Q: What is the target?

A: YlmA, a putative ABC transporter ATP-binding protein from Sedimentisphaera cyanobacteriorum, or possibly one domain of it. The site consists largely of strands, with flanking helices and loops.

Q: The target sequence is: MMMCLLLRAVAGEPKLLLLDEPASGLDMYNRAIVLDFIKRLSNDKRAILSVTHHLEELPEELDLVAVLKHGRQLRTGAPENVLTDSVLSETFSCRVEVIKSKGRYLANAFLE

The starting design, an 81-residue minibinder, is: SSLSKALKELAKELGVEVPGADDKAAVALDATKADKFFEFVKKKSKESKSSIFEVIPNLFEEKPKKKKKSFYGLKIAILVA

Predicted complex (target, then binder):
Amino acid sequence: MMMCLLLRAVAGEPKLLLLDEPASGLDMYNRAIVLDFIKRLSNDKRAILSVTHHLEELPEELDLVAVLKHGRQLRTGAPENVLTDSVLSETFSCRVEVIKSKGRYLANAFLE
Amino acid sequence: SSLSKALKELAKELGVEVPGADDKAAVALDATKADKFFEFVKKKSKESKSSIFEVIPNLFEEKPKKKKKSFYGLKIAILVA
């Protein structure tokens, strides 16, 4: 279970926490639990790096985000400059509308 | 995922345990192992040209060097399309 892995990971007071797809494949409720826990793991004594394929799985309160398209860095910077309609429309090759709600991101894709 | 591949290679290089399923992982590194992770990623970015190996050092080290806090306290994500 992902929560047990996270608890074990922080028991040693790490300086760098690497999370690969931590919320992948979870239903809405369990995804919220995992993302909330990752938020609570944030402090000034460690860095956290998360990698995901889905916008709705991004942790809250990110300092920096990078978007990769076809294995190449498309855009990097503060979330407000990267997680935008225009950048994500380019990323996913369709019209994307981004909604930010209480530090979480959602998006809809449209074909014209 | 590219990070999962990087973590498996790191585990071999450093003897670090990678708990989790094949498509999920949570890895915790102390300061010494974090330094070695960044060295490994920089080495791989020159060899493989994989974007995740290139972007990780840029996010943690290159631009904020004159900021005193280094990478501690940073929360960073990579969204892979």

How do they meet?

A: All structures and binding effects here come from computation rather than experiment. The binder's first strand pairs with the target backbone around Leu16 to Asp20. Its second runs between target strands around Ile48 to Thr52 and Leu64 to Leu68. Each candidate makes replacements in the reference, the best binder so far.

Q: What do p.Leu3Arg, p.Glu17Asp, p.Asp23Arg and p.Val80Ile do?

A: They are expected to hurt. Arg3, in the first helix, leaves target Asp20 and Val51 for Glu21. Ile80 reaches target Val51 but loses a backbone hydrogen bond to His53. Either loss could matter, while loop positions 17 and 23 make no lasting contact.

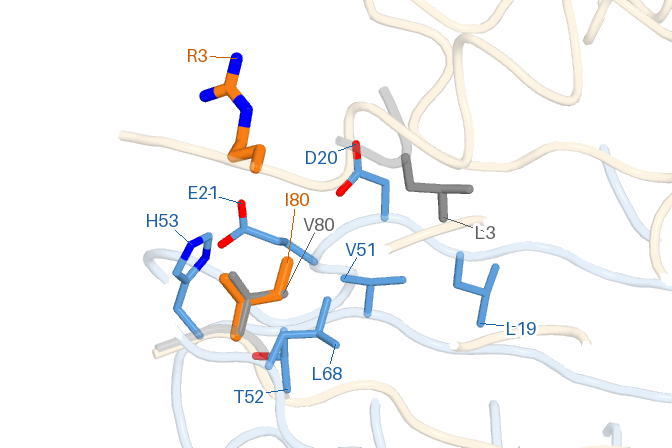
Replacements p.Val80Ile and p.Leu3Arg near target Asp20, Val51 and His53, with old side chains gray, new ones orange and target residues blue. Here and below, any dashes link polar atoms that lie close in one sampled model; the discussion ignores those that don't recur across predictions.

Q: What about p.Ser51Ala, p.Leu74Ile and p.Leu79Met?

A: The calculation is indifferent. Met79, in the second strand, trades target Thr52, His53 and His54 for Phe92, keeping Leu55 and Val67. Ile74 preserves the old contacts, and Ala51 still bonds to target Gly71. These modest changes appear tolerated.

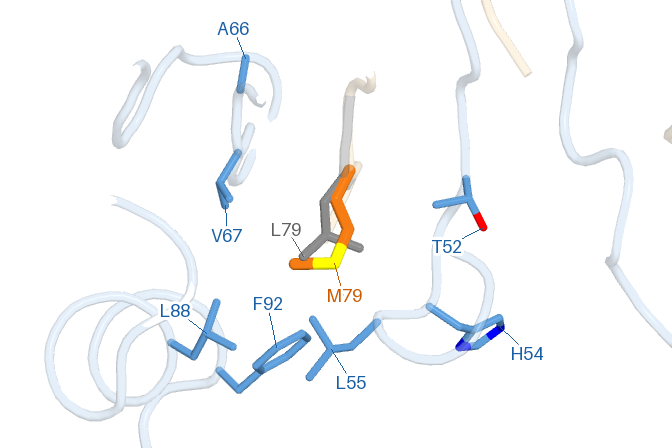
Replacement p.Leu79Met beside target Leu55, Val67 and Phe92.

Q: And p.Leu74Phe, p.Ile76Leu and p.Val80Ser?

A: Predicted binding is about the same. Phe74 lets go of target Asp63, Leu76 of Leu49, and Ser80 shifts its packing from His53 to Leu68. All keep their backbone hydrogen bonds, which may explain the tolerance.

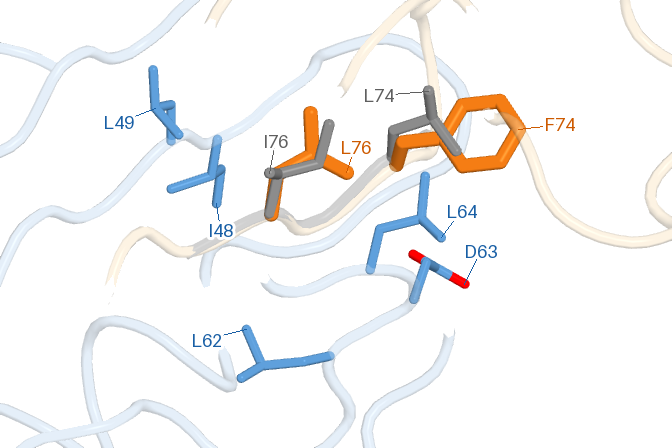
Replacements p.Ile76Leu and p.Leu74Phe near target Leu49, Asp63 and Leu64.

Q: How do p.Ala25Leu, p.Val55Thr, p.Leu59Gln and p.Ile78Glu fare?

A: This candidate is expected to be a weaker binder. Glu78 loses target Leu49 and puts a charge beside Val51 and Leu68, probably a poor match for those hydrophobic residues. In the third helix, Gln59 loses target Ala66, although Thr55 hydrogen-bonds to Gln73. Leu25 keeps its strand pairing.

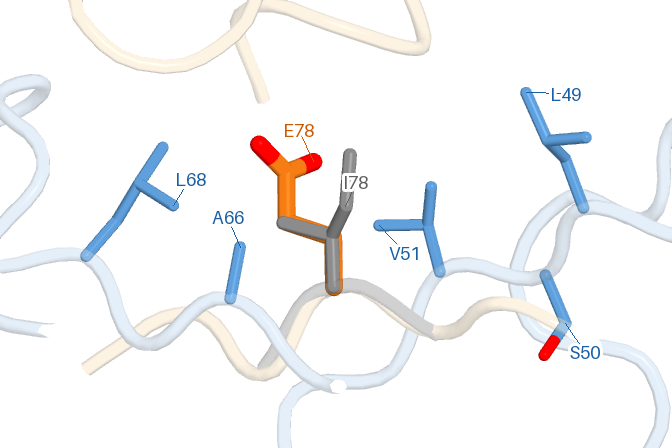
Replacement p.Ile78Glu among target Leu49, Val51 and Leu68.

Q: What follows from p.Leu3Met, p.Leu29Ile, p.Lys75Arg and p.Ile76Leu?

A: The calculation favors them, and this becomes the reference. Arg75, in the second strand, gives up hydrogen bonds to target Ser42 and Glu60 but forms a salt bridge with Glu61 and pairs with the Leu64 backbone. Ile29, in the first strand, adds hydrophobic contact with target Leu18. Met3 and Leu76 keep their predecessors' partners. The new contacts plausibly contribute, but no replacement can be credited alone.

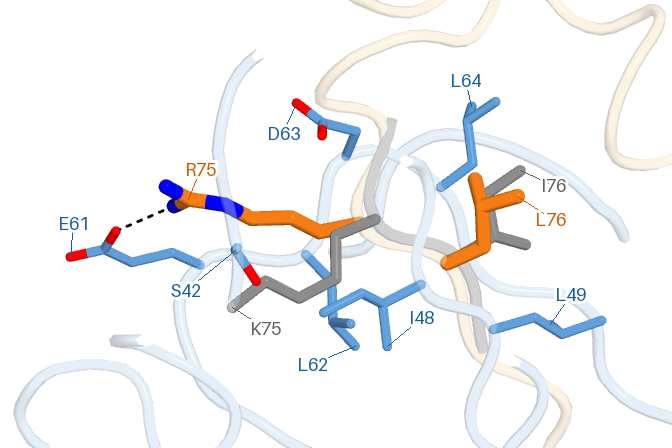
Replacements p.Lys75Arg and p.Ile76Leu near target Leu49, Glu61 and Leu64.

Q: What happens with p.Leu7Arg, p.Asp23Tyr, p.Leu59Glu and p.Glu62Ile?

A: They are strongly disfavored by the calculation. The binder cannot be placed reliably, so its new contacts are unknown. In the reference, Leu7 touches target Leu18, and Leu59 touches Leu64 and Val65. Bringing charges onto these hydrophobic patches is a likely cost.

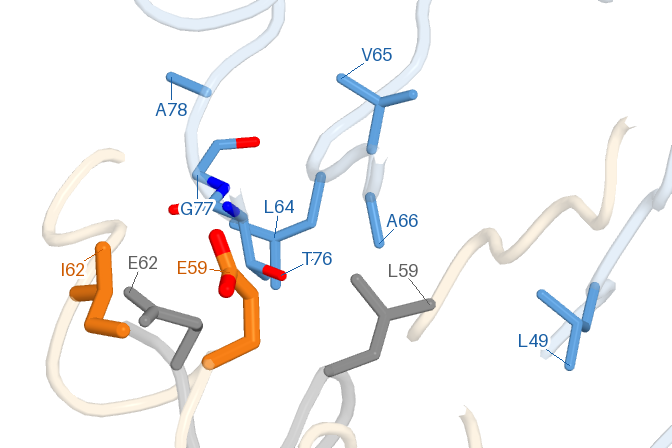
Replacements p.Leu59Glu and p.Glu62Ile, laid onto the earlier pose near target Leu64, Val65 and Thr76.

Q: And p.Ala21Ser, p.Ile29Val and p.Leu79Phe?

A: Weaker binding is expected. The shorter Val29 no longer reaches target Leu18. Phe79 exchanges target Thr52 for Phe92, and its rigid ring may fit less easily than leucine or methionine. Ser21 stays off the interface.

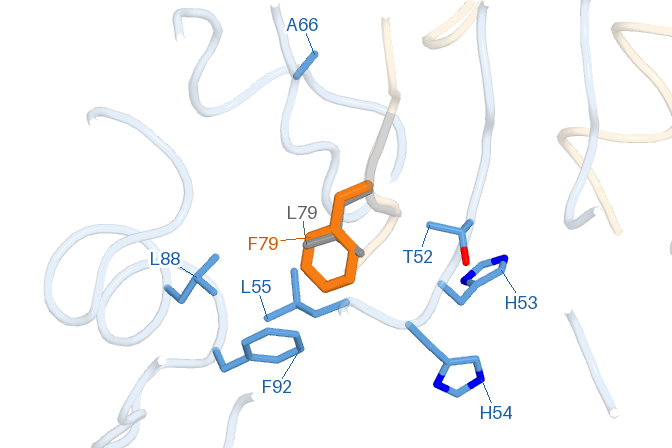
Replacement p.Leu79Phe beside target Thr52, Leu55 and Phe92.

Q: What of p.Val27Leu, p.Glu54Phe and p.Glu62Asn?

A: They are expected neither to help nor to hurt. Leu27 keeps valine's backbone pairing and side-chain contact with target Leu18. Phe54 loses a salt bridge to target Arg72, and Asn62 only grazes Leu64 and Thr76, suggesting those contacts are secondary.

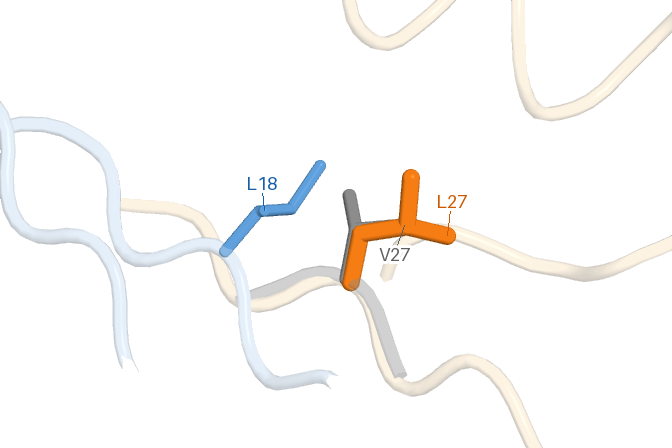
Replacement p.Val27Leu beside target Leu18.

Q: How about p.Ala34Tyr, p.Pro64Lys and p.Ala81Gly?

A: The calculation disfavors this candidate. Without its methyl group, the binder's terminal residue loses target Thr91 and Phe92, and Lys64 gives up proline's contact with target Leu64. Tyr34, in the second helix, reaches target Lys15, apparently without compensating.

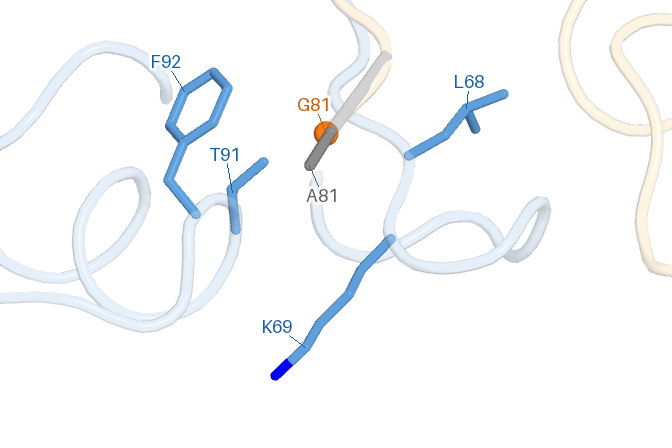
Replacement p.Ala81Gly near target Leu68, Thr91 and Phe92.

Q: What comes of p.Leu59Phe, p.Lys65Arg, p.Lys68Asp and p.Ala77Arg?

A: A much weaker binder is expected. Phe59 leaves target Leu64 and Val65, Arg65 loses the salt bridge to Glu80, and Asp68 leaves the like-charged Asp63. Arg77 gains contacts, but pushes a long, charged side chain among target Leu58, Pro59 and Leu62, where alanine probably fits better.

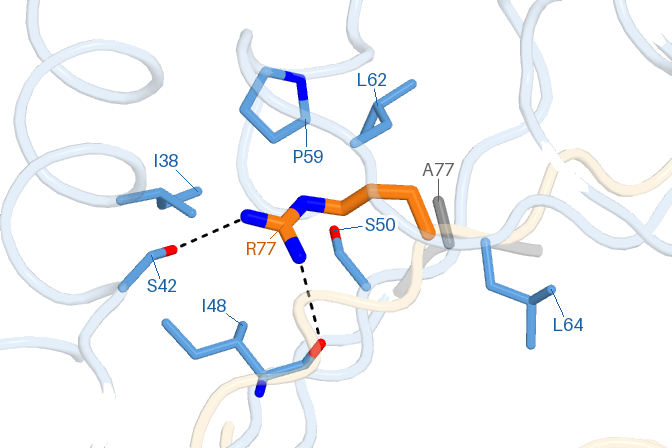
Replacement p.Ala77Arg among target Ile48, Pro59 and Leu62.

Q: And p.Ala28Lys, p.Leu59Val and p.Leu76Met?

A: These are expected to hurt considerably. Val59 loses target Val65, and Met76 loses Leu64, thinning the hydrophobic contact. Lys28, in the first strand, still touches target Ala9 and Pro14, though its size and charge may suit them poorly. The contact changes alone hardly explain so large a drop.

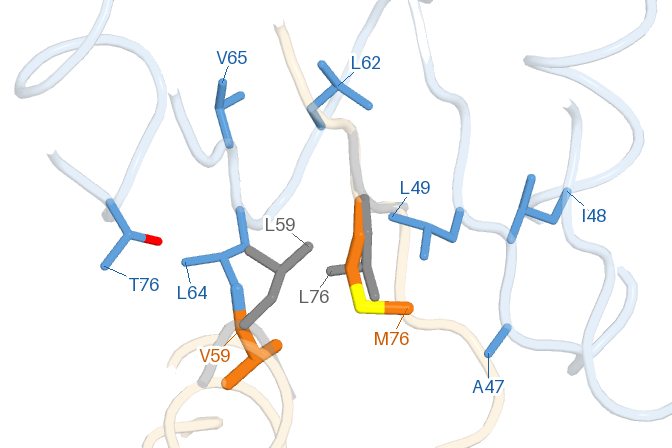
Replacements p.Leu76Met and p.Leu59Val near target Leu49, Leu64 and Val65.

Q: What do p.Ala28Leu, p.Asp30Ser, p.Lys49Leu and p.Ile56Ala do?

A: The calculation heavily disfavors them, and yields no trustworthy arrangement. Leu28 may crowd the space alanine occupies by target Ala9 and Pro14, while Ala56 may fall short of Leu49, which isoleucine touches. Binder positions 30 and 49 only skim the target in the reference.

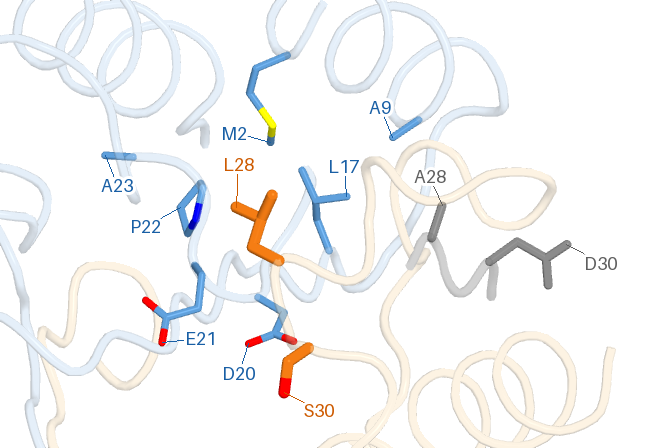
Replacements p.Ala28Leu and p.Asp30Ser, laid onto the earlier pose with target Ala9 and Leu17.

Q: How do p.Glu54Trp, p.Phe60Ile, p.Glu62Asp and p.Arg75Tyr fare?

A: They are expected to hurt. Tyr75 abandons the salt bridge to target Glu61 and turns toward Ile38, Ile48 and Pro59. Ile60, in the third helix, loses phenylalanine's contact with target Leu16. Trp54 swaps target Arg72 for Gln73, and Asp62 hydrogen-bonds to Thr76. The cost may lie at 60 or 75, but neither is isolated.

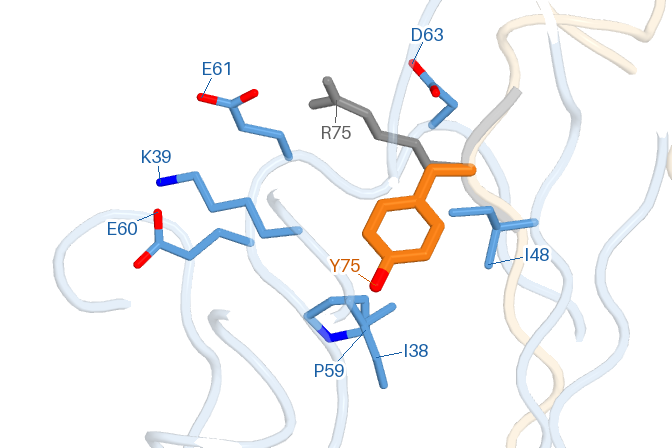
Replacement p.Arg75Tyr near target Ile38, Pro59 and Glu61.

Q: What about p.Met3Phe, p.Asn58Asp, p.Lys68Gly and p.Tyr72Glu?

A: No real change is predicted. Phe3 keeps target Asp20 and Val51. Asp58 loosens from target Gln73, Gly68 leaves Asp63, and Glu72 only brushes Lys15 and Lys45, where tyrosine rested. These polar surface contacts seem dispensable.

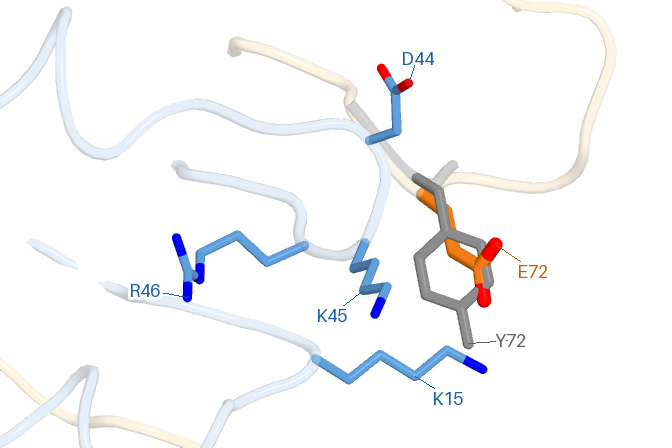
Replacement p.Tyr72Glu near target Lys15, Lys45 and Arg46.

Q: And p.Asp23Ala, p.Ala28Glu, p.Phe60Asn and p.Glu62Gln?

A: This is expected to be a far weaker binder, with its placement too uncertain to read contacts. Glu28 would bring bulk and charge to target Ala9 and Pro14, and Asn60 would remove the ring that meets Leu16. Both are plausible causes.

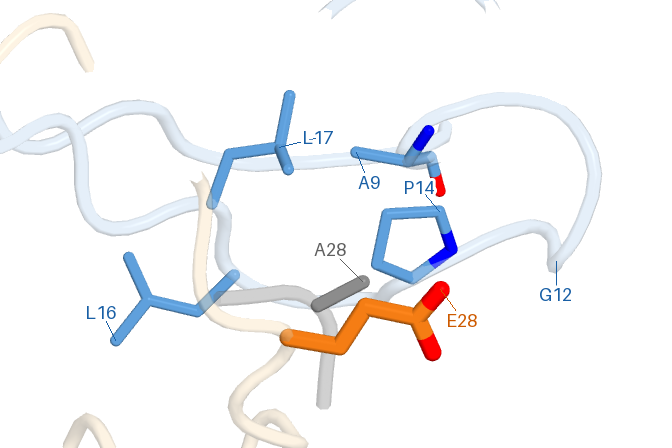
Replacement p.Ala28Glu, modelled near target Ala9, Pro14 and Leu16.

Q: What happens with p.Lys66Asn, p.Leu74Asn and p.Arg75Asn?

A: The calculation has no preference. Asn75 loses the salt bridge to target Glu61 but hydrogen-bonds to the Glu60 backbone, so that bridge appears optional. Asn74 loses target Asp63 yet stays paired with Ile48. Position 66 makes no lasting contact either way.

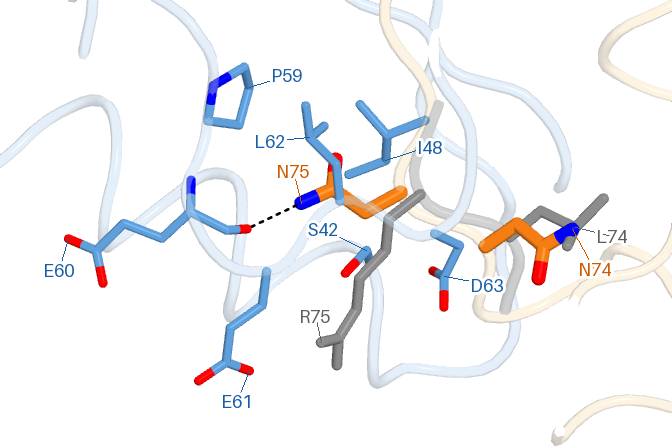
Replacements p.Arg75Asn and p.Leu74Asn near target Ile48, Glu60 and Asp63.

Q: What about p.Pro19Leu, p.Lys24Arg and p.Lys66Asn?

A: A stronger binder is expected, and it becomes the reference. Loop residue Pro19 only grazes target Leu5, whereas the longer Leu19 rests against Arg8 and Ala9 on a target helix. Arg24 keeps target Met2, Pro22 and the hydrogen bond to Ser24. Asn66 stays clear, while binder Lys69 gains a salt bridge to target Asp63. The added packing by Leu19 is a plausible source of the gain, though not isolated.

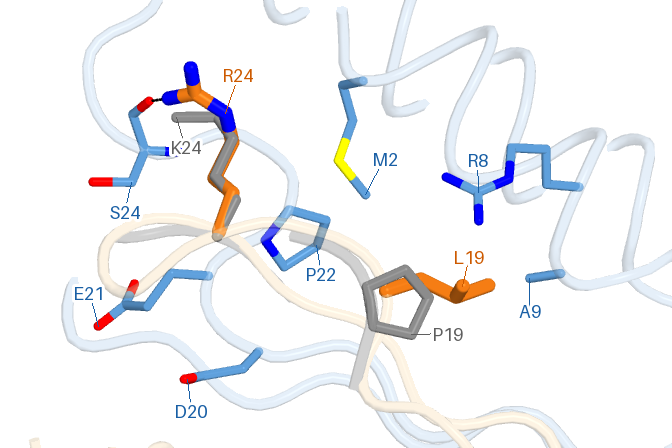
Replacements p.Lys24Arg and p.Pro19Leu near target Arg8, Ala9, Pro22 and Ser24.

Q: Which design is best overall?

A: That last reference, which is favored over the start and has a confidently modelled interface. It carries p.Leu3Met, p.Pro19Leu, p.Lys24Arg, p.Leu29Ile, p.Lys66Asn, p.Lys75Arg and p.Ile76Leu.

Its sequence is: SSMSKALKELAKELGVEVLGADDRAAVAIDATKADKFFEFVKKKSKESKSSIFEVIPNLFEEKPKNKKKSFYGLRLAILVA

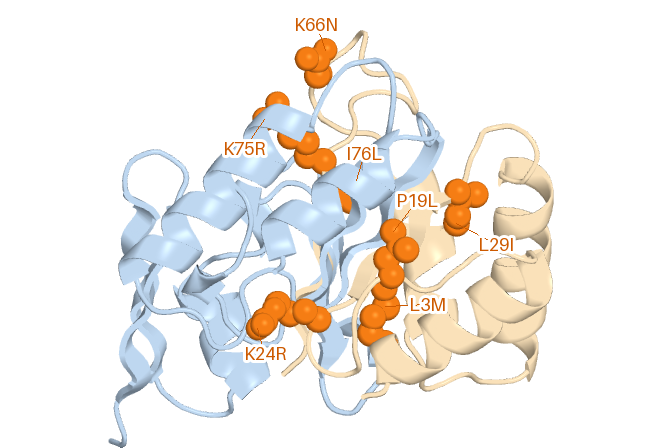
The final complex, with the target pale blue, the binder pale orange and side chains that differ from the start as orange spheres.

Q: What does this target want from a binder?

A: The predictions favor backbone pairing through binder positions 25 to 29 and 73 to 81, supported by well-fitting hydrophobic side chains. These include Ile29 against target Leu16, Leu76 and Ile78 around Leu49, and leucine or methionine at 79 against Leu55. From the helices, Leu7, Leu59 and Phe60 cover target Leu18, Leu64 and Leu16 respectively. Leu19 accompanies a gain, and position 75 accepts arginine, lysine or asparagine.

The predictions also favor keeping alanine at binder positions 28, 77 and 81. Every candidate that enlarges Ala28 or replaces Leu59 is disfavored, and charges at 7 and 78 look risky. Positions 66, 72 and 74 appear forgiving. Since replacements come in groups, these preferences for individual positions remain inferences.